# Designing a minibinder against RimI

RimI is a bacterial enzyme that acetylates ribosomal protein S18.

Target sequence: MFSSIDYKIRRINESDLEEIANLYMLFWNDRMNLPKMKQKLAELSKNSNYIFLCAEKEGEVIGTIQGIICEELYGECVPFLVMENFIVHEDYRARGVGRNLLNELEKIGKENNCSQIIFITETDREETVKFYEKVGFNSESHKGFKKSLK

Starting binder, 76 residues: SVEAEFERAAAELESALQQLADTPNEEIARKAKRIARYMRLVKKKKKGATSDEEISNLSAHLESLIAQARSLIAQQ

Computed backbone of the complex, before any changes:
């Protein structure tokens, strides 16, 4: 069915952070430090290995994705991409926004000779796993592990 | 109580949004509608919350939305 809403995918800037924080707080139910996020974005924007994208509809951020190009000391030293903080606004899901955000991140990764994208996600939402399988990830080939350092 | 703090924050946000309800400024009106949508979604999440920490974090989100709404009121 329908993925035809009018939006664009672009790099984020400081003015997007308030709405991005709203998405993060809503989805992960965690607190955000907006002044620190602004400072961090200014710092990380100097490093082209950090990729922050949003989907924007008429000034509203309706989705966001982060990629980190990681250099590698193995074999031909081909870099890889770590994906984080991928979320689509609840009211805009199932309309292709997530797929298009991921497609743009993949394009940037390929342009930078990245060999693969890796990430870890919660497995308690079957729709999330199904989405990643539909867009080309294999849920059975590897295990992701997470350990708190707090 | 965490329940009382959530209800206070929700009522305060509704009051702030009411002050924006008849704004002639189209940009402010659009932003106010986005805040109202986030309030609805936060309330939806509140219905399923089972811990004081979850409710406290939802109240913190409402406080952030209150600040956003008050910034719009000041721009009128």
């Amino acid at each position: 069915m329908f993925s035809s809403i009018d939006y664009k995918i672009r790099r984020i800037n400081e003015s997007d952070l308030e709405e991005i924080a709203n998405l993060y707080m809503l989805f992960w139910n965690d607190r955000m430090n907006l002044p620190k996020m602004k400072q961090k974005l200014a710092e990380l924007s100097k490093n082209s290995n950090y990729i922050f994208l949003c989907a924007e509809k008429e000034g509203e951020v309706i989705g966001t994705i982060q990629g980190i190009i990681c250099e590698e000391l193995y074999g031909e030293c081909v870099p890889f991409l770590v994906m984080e903080n991928f979320i689509v606004h609840e009211d805009y899901r199932a309309r292709g926004v997530g797929r298009n955000l991921l497609n743009e991140l993949e394009k940037i990764g390929k342009e930078n000779n990245c060999s693969q994208i890796i990430f870890i996600t919660e497995t308690d939402r079957e729709e999330t796993v199904k989405f990643y399988e539909k867009v080309g990830f294999n849920s059975e080939s590897h295990k992701g592990f997470k350990k708190s350092l707090k | 109580s965490v329940e009382a703090e959530f209800e206070r924050a929700a009522a305060e946000l509704e009051s702030a949004l009411q002050q924006l309800a008849d704004t002639p400024n189209e940009e402010i009106a659009r932003k106010a509608k986005r805040i109202a949508r986030y309030m609805r979604l936060v309330k939806k999440k509140k219905k399923g919350a089972t811990s004081d920490e979850e409710i406290s974090n939802l109240s913190a989100h409402l406080e952030s939305l209150i600040a956003q709404a008050r910034s719009l009121i000041a721009q009128q």

The site spans a target helix (E18 to F27), the following loop (N29 to M32), and acidic patches at E58 to E60 and H89 to Y92. The binder faces it with helices 2 and 3. Every structure and binding effect here comes from computation, not experiment.

Labels such as L26 always mean target residues, while binder residues go by position. Each design edits the parent sequence, the best one so far.

## Helix 2 and the acidic patches

What follows from R to F at position 37 and L to W at position 41? The arginine forms a salt bridge with target E60, and the leucine rests against L26.

Prediction: The design is a far poorer predicted binder, with no reliable placement on the target. Lost charge pairing or added bulk could be responsible.

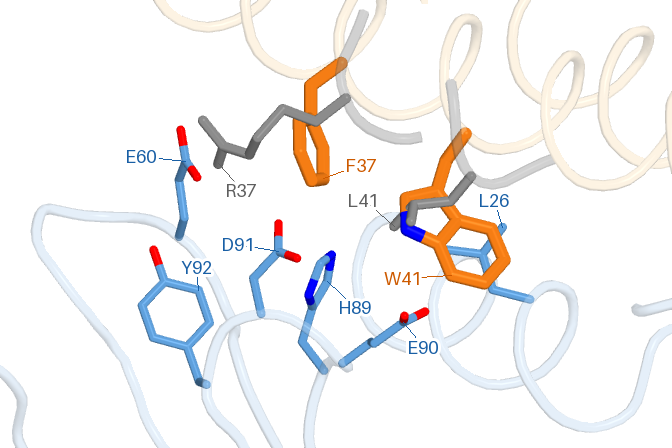
The edits at positions 37 and 41 near target L26, E60 and H89, with old side chains gray, new ones orange and target residues blue. In every panel, a dashed line is a polar contact in that particular model; only those that persist from model to model count as bonds in the text.

How about R to I at position 34 and Y to F at position 38? The arginine pairs with E19, hydrogen-bonds to the E58 and G59 backbone and contacts E60. The tyrosine lies against N22, L26 and H89.

Prediction: Modelled binding is about the same, and the parent sequence stays. Isoleucine touches E19 and E60, and phenylalanine N22, L23 and L26. Nonpolar packing may offset the lost polar bonds.

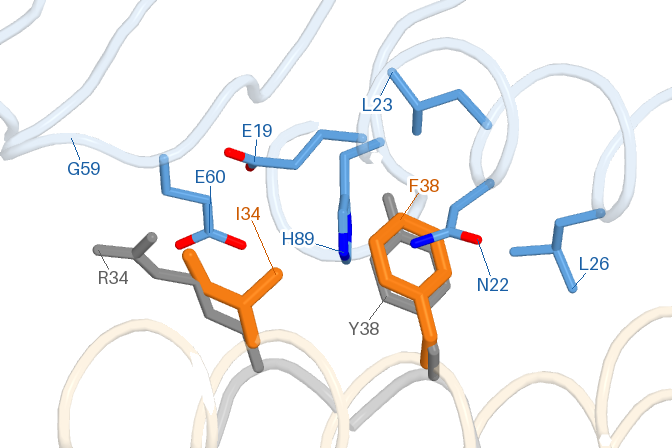
R to I at position 34 and Y to F at position 38, beside target E19, N22, L26 and E60.

## The loop from N29 to M32

On helix 3, what do E to Q at position 54 and A to Y at position 60 do? The glutamate's backbone hydrogen-bonds to target N29, and the alanine touches R31.

Prediction: This is a better predicted binder and becomes the parent sequence. Glutamine only grazes N29, but tyrosine lies against M25 and R31 and hydrogen-bonds to the M32 backbone. Its longer reach is the likelier source of the gain.

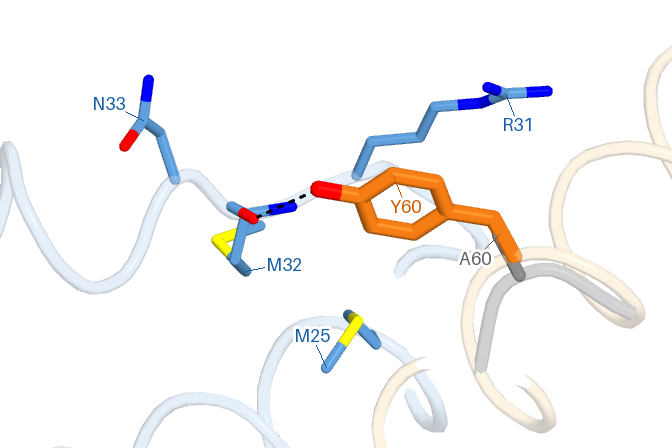
A to Y at position 60, with target M25, R31 and M32.

Suppose helix 3 takes S to Q at position 56, N to Q at position 57 and S to V at position 64? The first two hydrogen-bond to R31, the asparagine also to the N29 backbone, and position 64 skims M25.

Prediction: A poorer predicted binder results. Position 56 loses contact, position 57 keeps R31 but shifts its backbone partner to D30, and valine meets M25. Shorter polar side chains may fit this loop better.

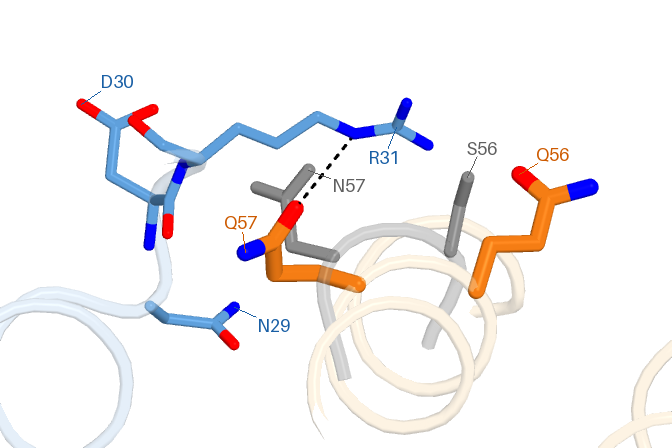
S to Q at position 56 and N to Q at position 57, facing target N29, D30 and R31.

What about K to V at position 45, on helix 2, and Q to Y at position 54? The lysine contacts L26 and hydrogen-bonds to the L26 and F27 backbone; the glutamine grazes N29.

Prediction: The design is neither a better nor a poorer predicted binder, and is set aside. Valine keeps only the L26 packing, while tyrosine leans on N29 and bonds to it through its own backbone. Loss and gain may cancel.

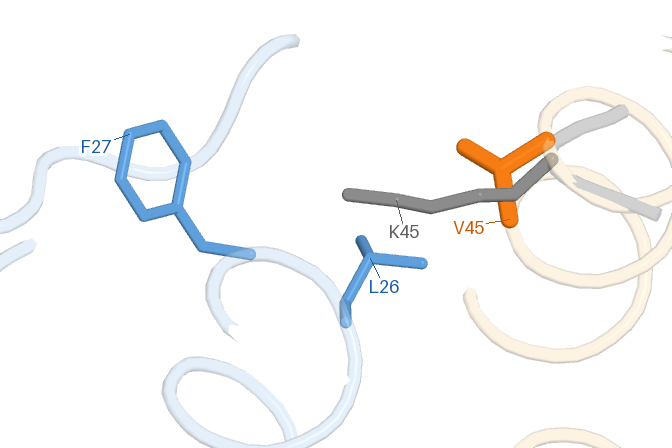
K to V at position 45, next to target L26 and F27.

## Around N22 and H89

What happens with Y to D at position 38 and S to R at position 71? The tyrosine covers target N22, L23, L26 and H89, and the serine, on helix 3, has no stable partner.

Prediction: The pair gives a better predicted binder, and both edits carry forward. Aspartate hydrogen-bonds to N22 and H89, arginine forms a salt bridge with E18, and position 37 now engages H89. These polar matches seem to outweigh lost bonds to E58 and D91 elsewhere.

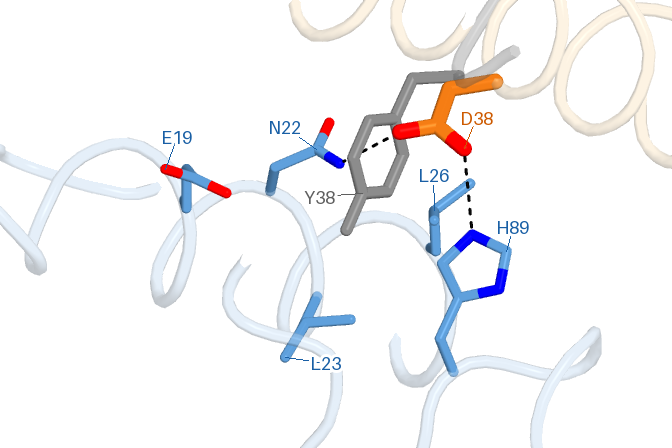
Y to D at position 38, among target N22, L26 and H89.

How do D to Q at position 38 and Q to V at position 54 fare? The aspartate bonds to N22 and H89, and the glutamine's backbone to N29.

Prediction: They make a far poorer predicted binder. Valine preserves the backbone bond, but the new glutamine merely touches N22, and position 37 leaves H89. Disruption around H89 is the likelier cause.

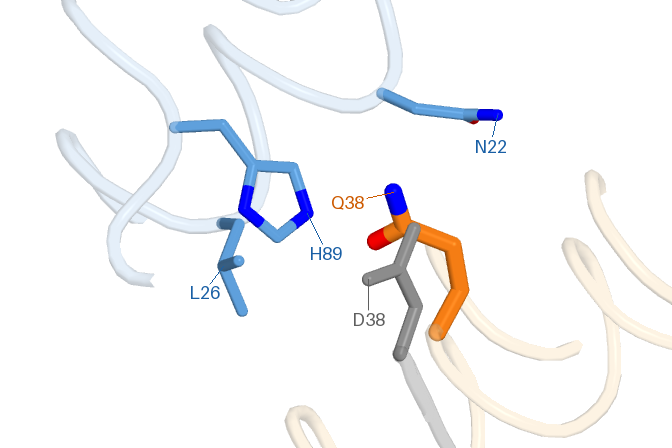
D to Q at position 38, with target N22, L26 and H89.

Next, what of A to E at position 4, D to W at position 38 and Y to A at position 60? Position 4, on helix 1, has no target partner. The aspartate links N22 and H89, and the tyrosine spans M25, R31 and M32.

Prediction: This design is a poorer predicted binder. Position 4 remains uninvolved, tryptophan covers N22, L23, L26 and H89 without hydrogen bonds, and alanine reaches only R31. Either interface edit could be costly.

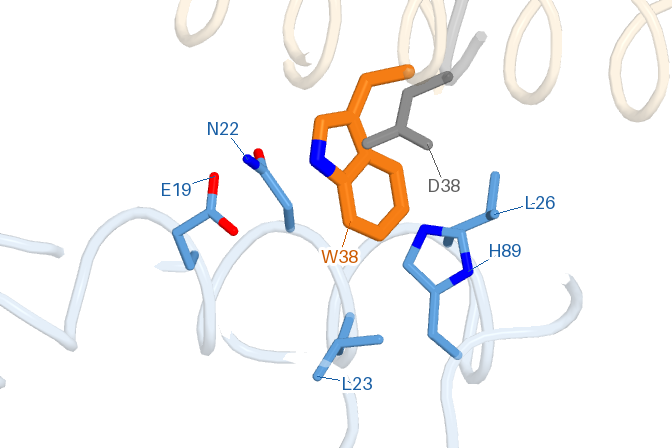
D to W at position 38, beside target N22, L23, L26 and H89.

## Helix 3 along M25 and R31

What comes of S to E at position 56 and H to F at position 61? The serine bonds to target R31, while the histidine bonds to N22 and sits against M25 and L26.

Prediction: The result is a poorer predicted binder. Glutamate scarcely reaches R31 despite its opposite charge. Phenylalanine packs against N22, M25 and L26 but cannot hydrogen-bond, so the lost polar bonds probably matter.

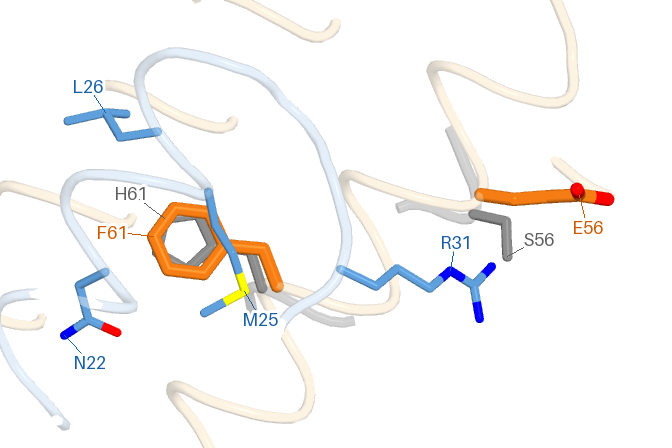
S to E at position 56 and H to F at position 61, near target N22, M25, L26 and R31.

And R to T at position 37 with H to R at position 61? The arginine holds E60 and H89, and the histidine meets N22, M25 and L26.

Prediction: Here is a far poorer predicted binder, with no dependable bound arrangement. Threonine is probably too short for E60, and arginine may fit badly at position 61, but there are no contacts to confirm either idea.

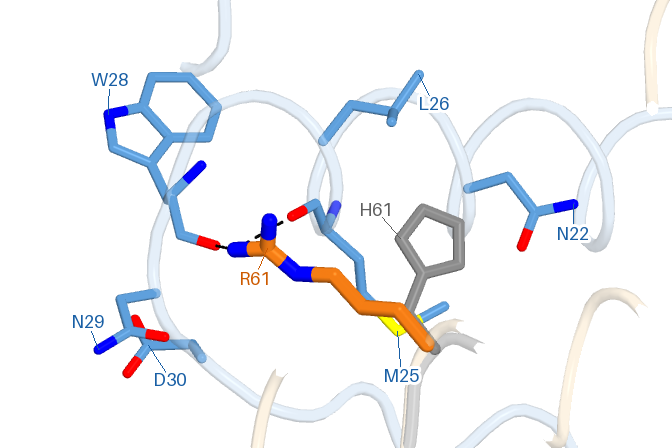
H to R at position 61, with target N22, M25, L26 and N29.

Where do S to D at position 56 and N to W at position 57 lead? Both original residues hydrogen-bond to R31, and the asparagine also holds the N29 backbone.

Prediction: They lead to a far poorer predicted binder. Aspartate finds no lasting partner, and tryptophan lies across N29, D30 and R31 without hydrogen bonds. Positions 54 and 58 lose N29, suggesting that the large ring pushes the loop away.

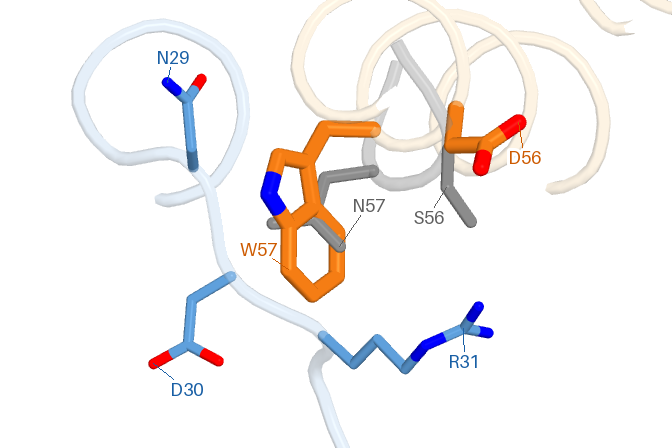
S to D at position 56 and N to W at position 57, opposite target N29, D30 and R31.

## Both helices around M25 and L26

What is the effect of L to Y at position 41, Q to E at position 54 and S to F at position 64? The leucine touches target L26, the glutamine's backbone bonds to N29, and the serine skims M25.

Prediction: Together they yield a better predicted binder, the new parent sequence. Tyrosine packs along H89, E90 and D91 and hydrogen-bonds to D91. Phenylalanine covers E18, A21, N22 and M25, while position 54 keeps its bond. Both rings plausibly help by filling underused surface.

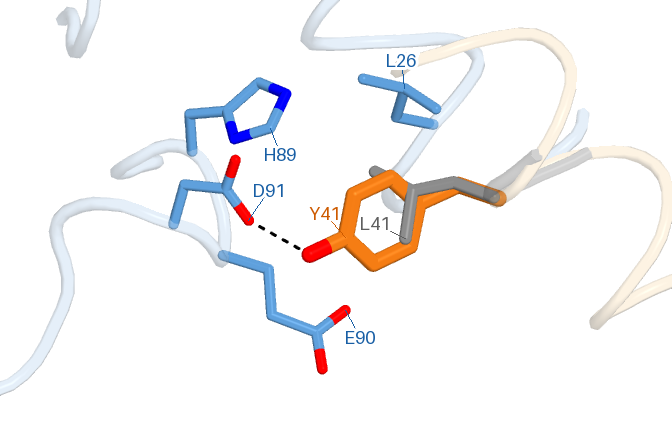
L to Y at position 41, with target L26, H89, E90 and D91.

How does this parent respond to D to W at position 38, Y to A at position 60 and F to S at position 64? The aspartate bonds to N22 and H89; both rings contact M25, the tyrosine also reaching R31 and M32, the phenylalanine E18, A21 and N22.

Prediction: The design is a far poorer predicted binder. Tryptophan packs broadly and bonds to E19, but position 37 loses H89. Alanine keeps only R31, and serine brushes M25 and L34. Uncovering M25 likely adds to the cost.

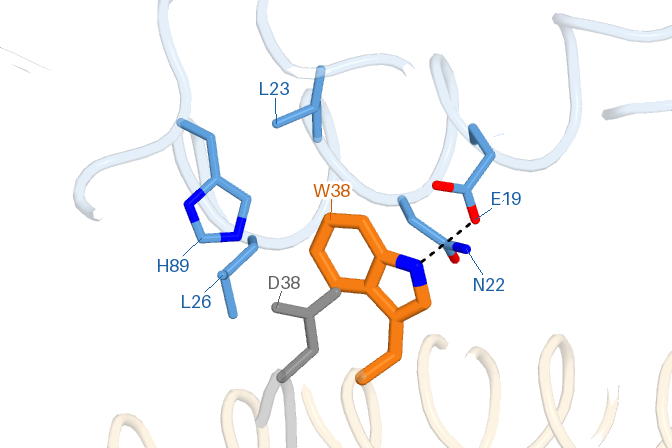
D to W at position 38, among target E19, N22, L26 and H89.

What if the edits are E to W at position 54 and H to A at position 61? The glutamate's backbone bonds to N29, and the histidine bonds to N22 while touching M25 and L26.

Prediction: A far poorer predicted binder emerges. Tryptophan rests on N29 without the bond, alanine retains only M25, and position 38 loses its bond to N22. The histidine may help organize the center of the interface.

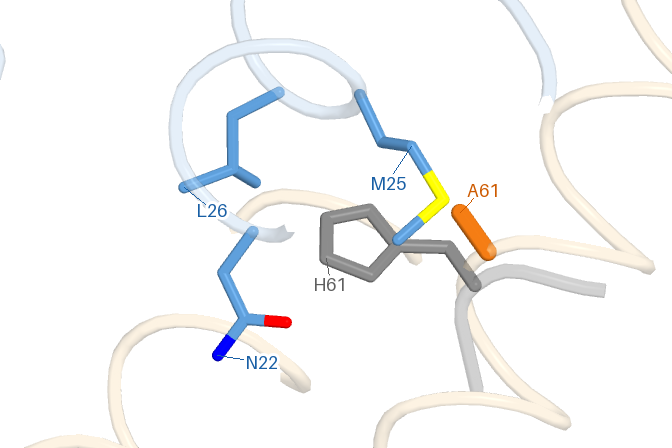
H to A at position 61, facing target N22, M25 and L26.

## From E60 and D91 across to E18

How does helix 2 take R to H at position 34, Y to F at position 41 and K to Y at position 45? The arginine engages target E58 and E60, the tyrosine bonds to D91, and the lysine bonds to the M25 and L26 backbone.

Prediction: This combination is a poorer predicted binder. Histidine hydrogen-bonds to E60 without a salt bridge, and phenylalanine packs as before but loses the D91 bond. The new tyrosine touches L26 and bonds to E90, apparently too little to compensate.

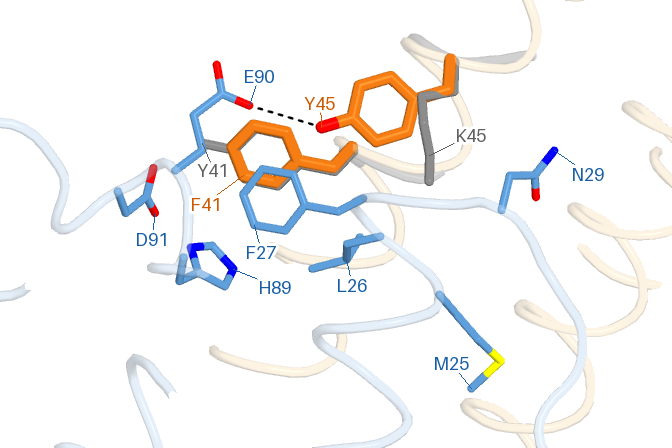
Y to F at position 41 and K to Y at position 45, near target L26, E90 and D91.

What do R to V at position 34 and R to E at position 71 bring? These arginines form salt bridges with E60 and E18, respectively.

Prediction: They bring a poorer predicted binder. Valine only touches E60, and glutamate has no steady partner. Since isoleucine was tolerated at position 34 in an earlier pairing, reversing the charge near E18 may matter more.

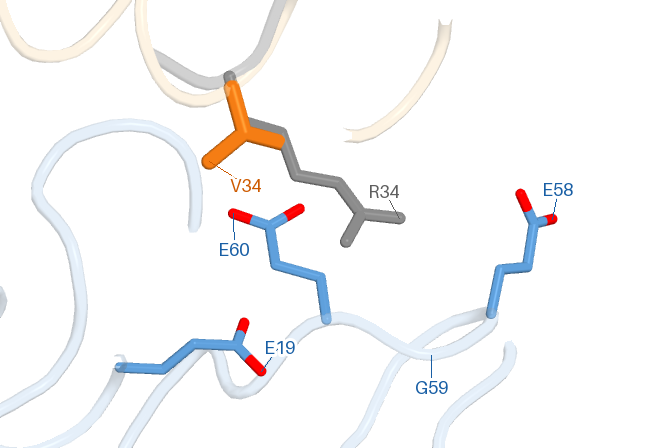
R to V at position 34, with target E19, E58, G59 and E60.

What about R to K at position 37, K to Y at position 45 and L to F at position 65? The arginine holds E60 and H89, the lysine bonds to the M25 and L26 backbone, and the leucine, on helix 3, grazes N22.

Prediction: The outcome is a poorer predicted binder. The new lysine pairs with D91 instead, tyrosine again meets L26 and E90, and phenylalanine packs against N22, which position 64 loses. Positive charge alone may not replace arginine's broad, hydrogen-bonding tip.

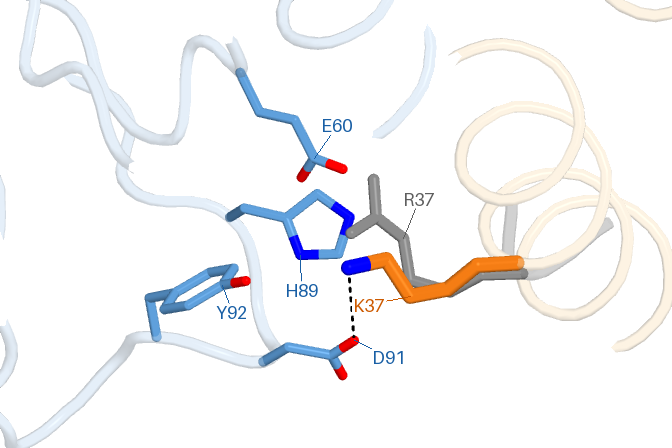
R to K at position 37, among target E60, H89 and D91.

How do H to Y at position 61 and F to A at position 64 compare with the parent sequence? The histidine meets N22, M25 and L26, and the phenylalanine E18, A21, N22 and M25.

Prediction: The design is a poorer predicted binder. Tyrosine keeps the packing and bonds to the N22 backbone, but position 38 loses N22 and L26, and alanine hardly reaches M25. Both changes could weaken the fit.

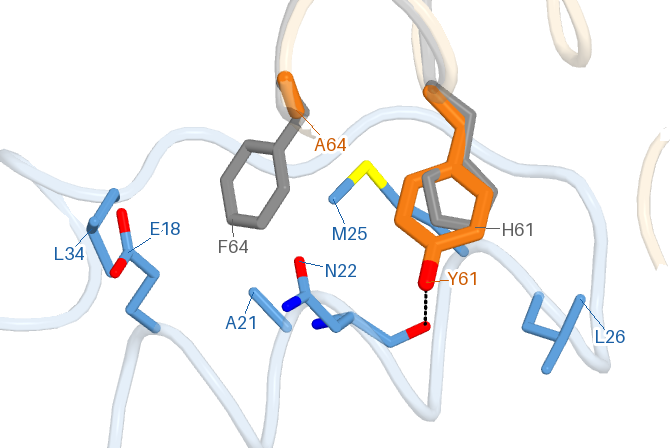
H to Y at position 61 and F to A at position 64, along target E18, A21, N22, M25 and L26.

What results from K to Q at position 45 and F to P at position 64? The lysine bonds to the M25 and L26 backbone, and the phenylalanine covers the target helix from E18 to M25.

Prediction: This is a far poorer predicted binder. Glutamine keeps only the L26 backbone bond, and proline just brushes M25. Besides removing the ring, proline probably distorts helix 3.

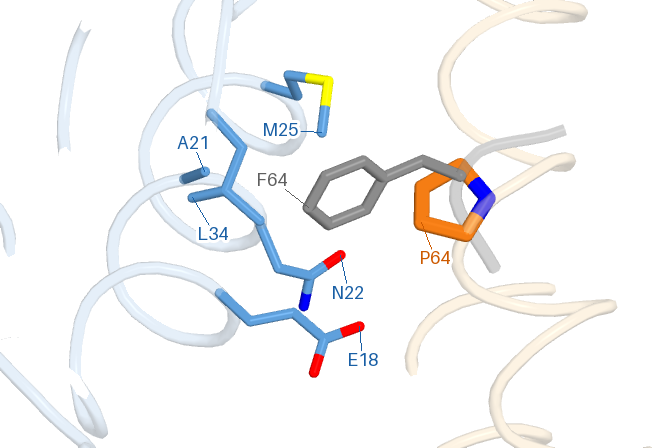
F to P at position 64, beside target E18, A21, N22 and M25.

## What RimI wants from a binder

The best design is the one that introduces Y at position 41 and F at position 64, and it also carries D at 38, Y at 60 and R at 71. It is a far better predicted binder than the start, with a confidently modelled interface.

Final sequence: SVEAEFERAAAELESALQQLADTPNEEIARKAKRIARDMRYVKKKKKGATSDEEISNLSYHLEFLIAQARRLIAQQ

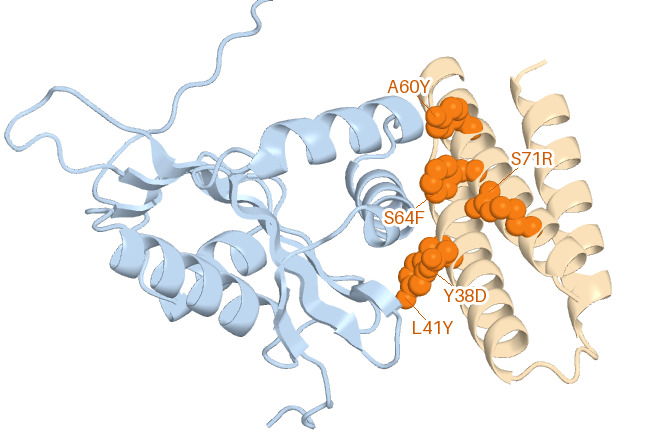
The final complex, with the target pale blue, the binder pale orange and side chains that differ from the start as orange spheres.

Because the edits come in groups, individual credit remains an inference. The predictions favor aromatic rings at binder positions 60 and 64 around target M25, and tyrosine at 41 reaching D91. They favor aspartate at 38 and histidine at 61 to hydrogen-bond with N22, and arginines at 37 and 71 for E60 and E18. Serine at 56 and asparagine at 57 suit the loop around R31, while positions 34, 45 and 54 tolerate some substitutions.

They disfavor replacing the arginine at 37 or histidine at 61, enlarging positions 56 and 57, swapping the aspartate at 38 for glutamine or tryptophan, stripping the rings at 60 and 64, placing negative charge near E18, and putting proline in helix 3.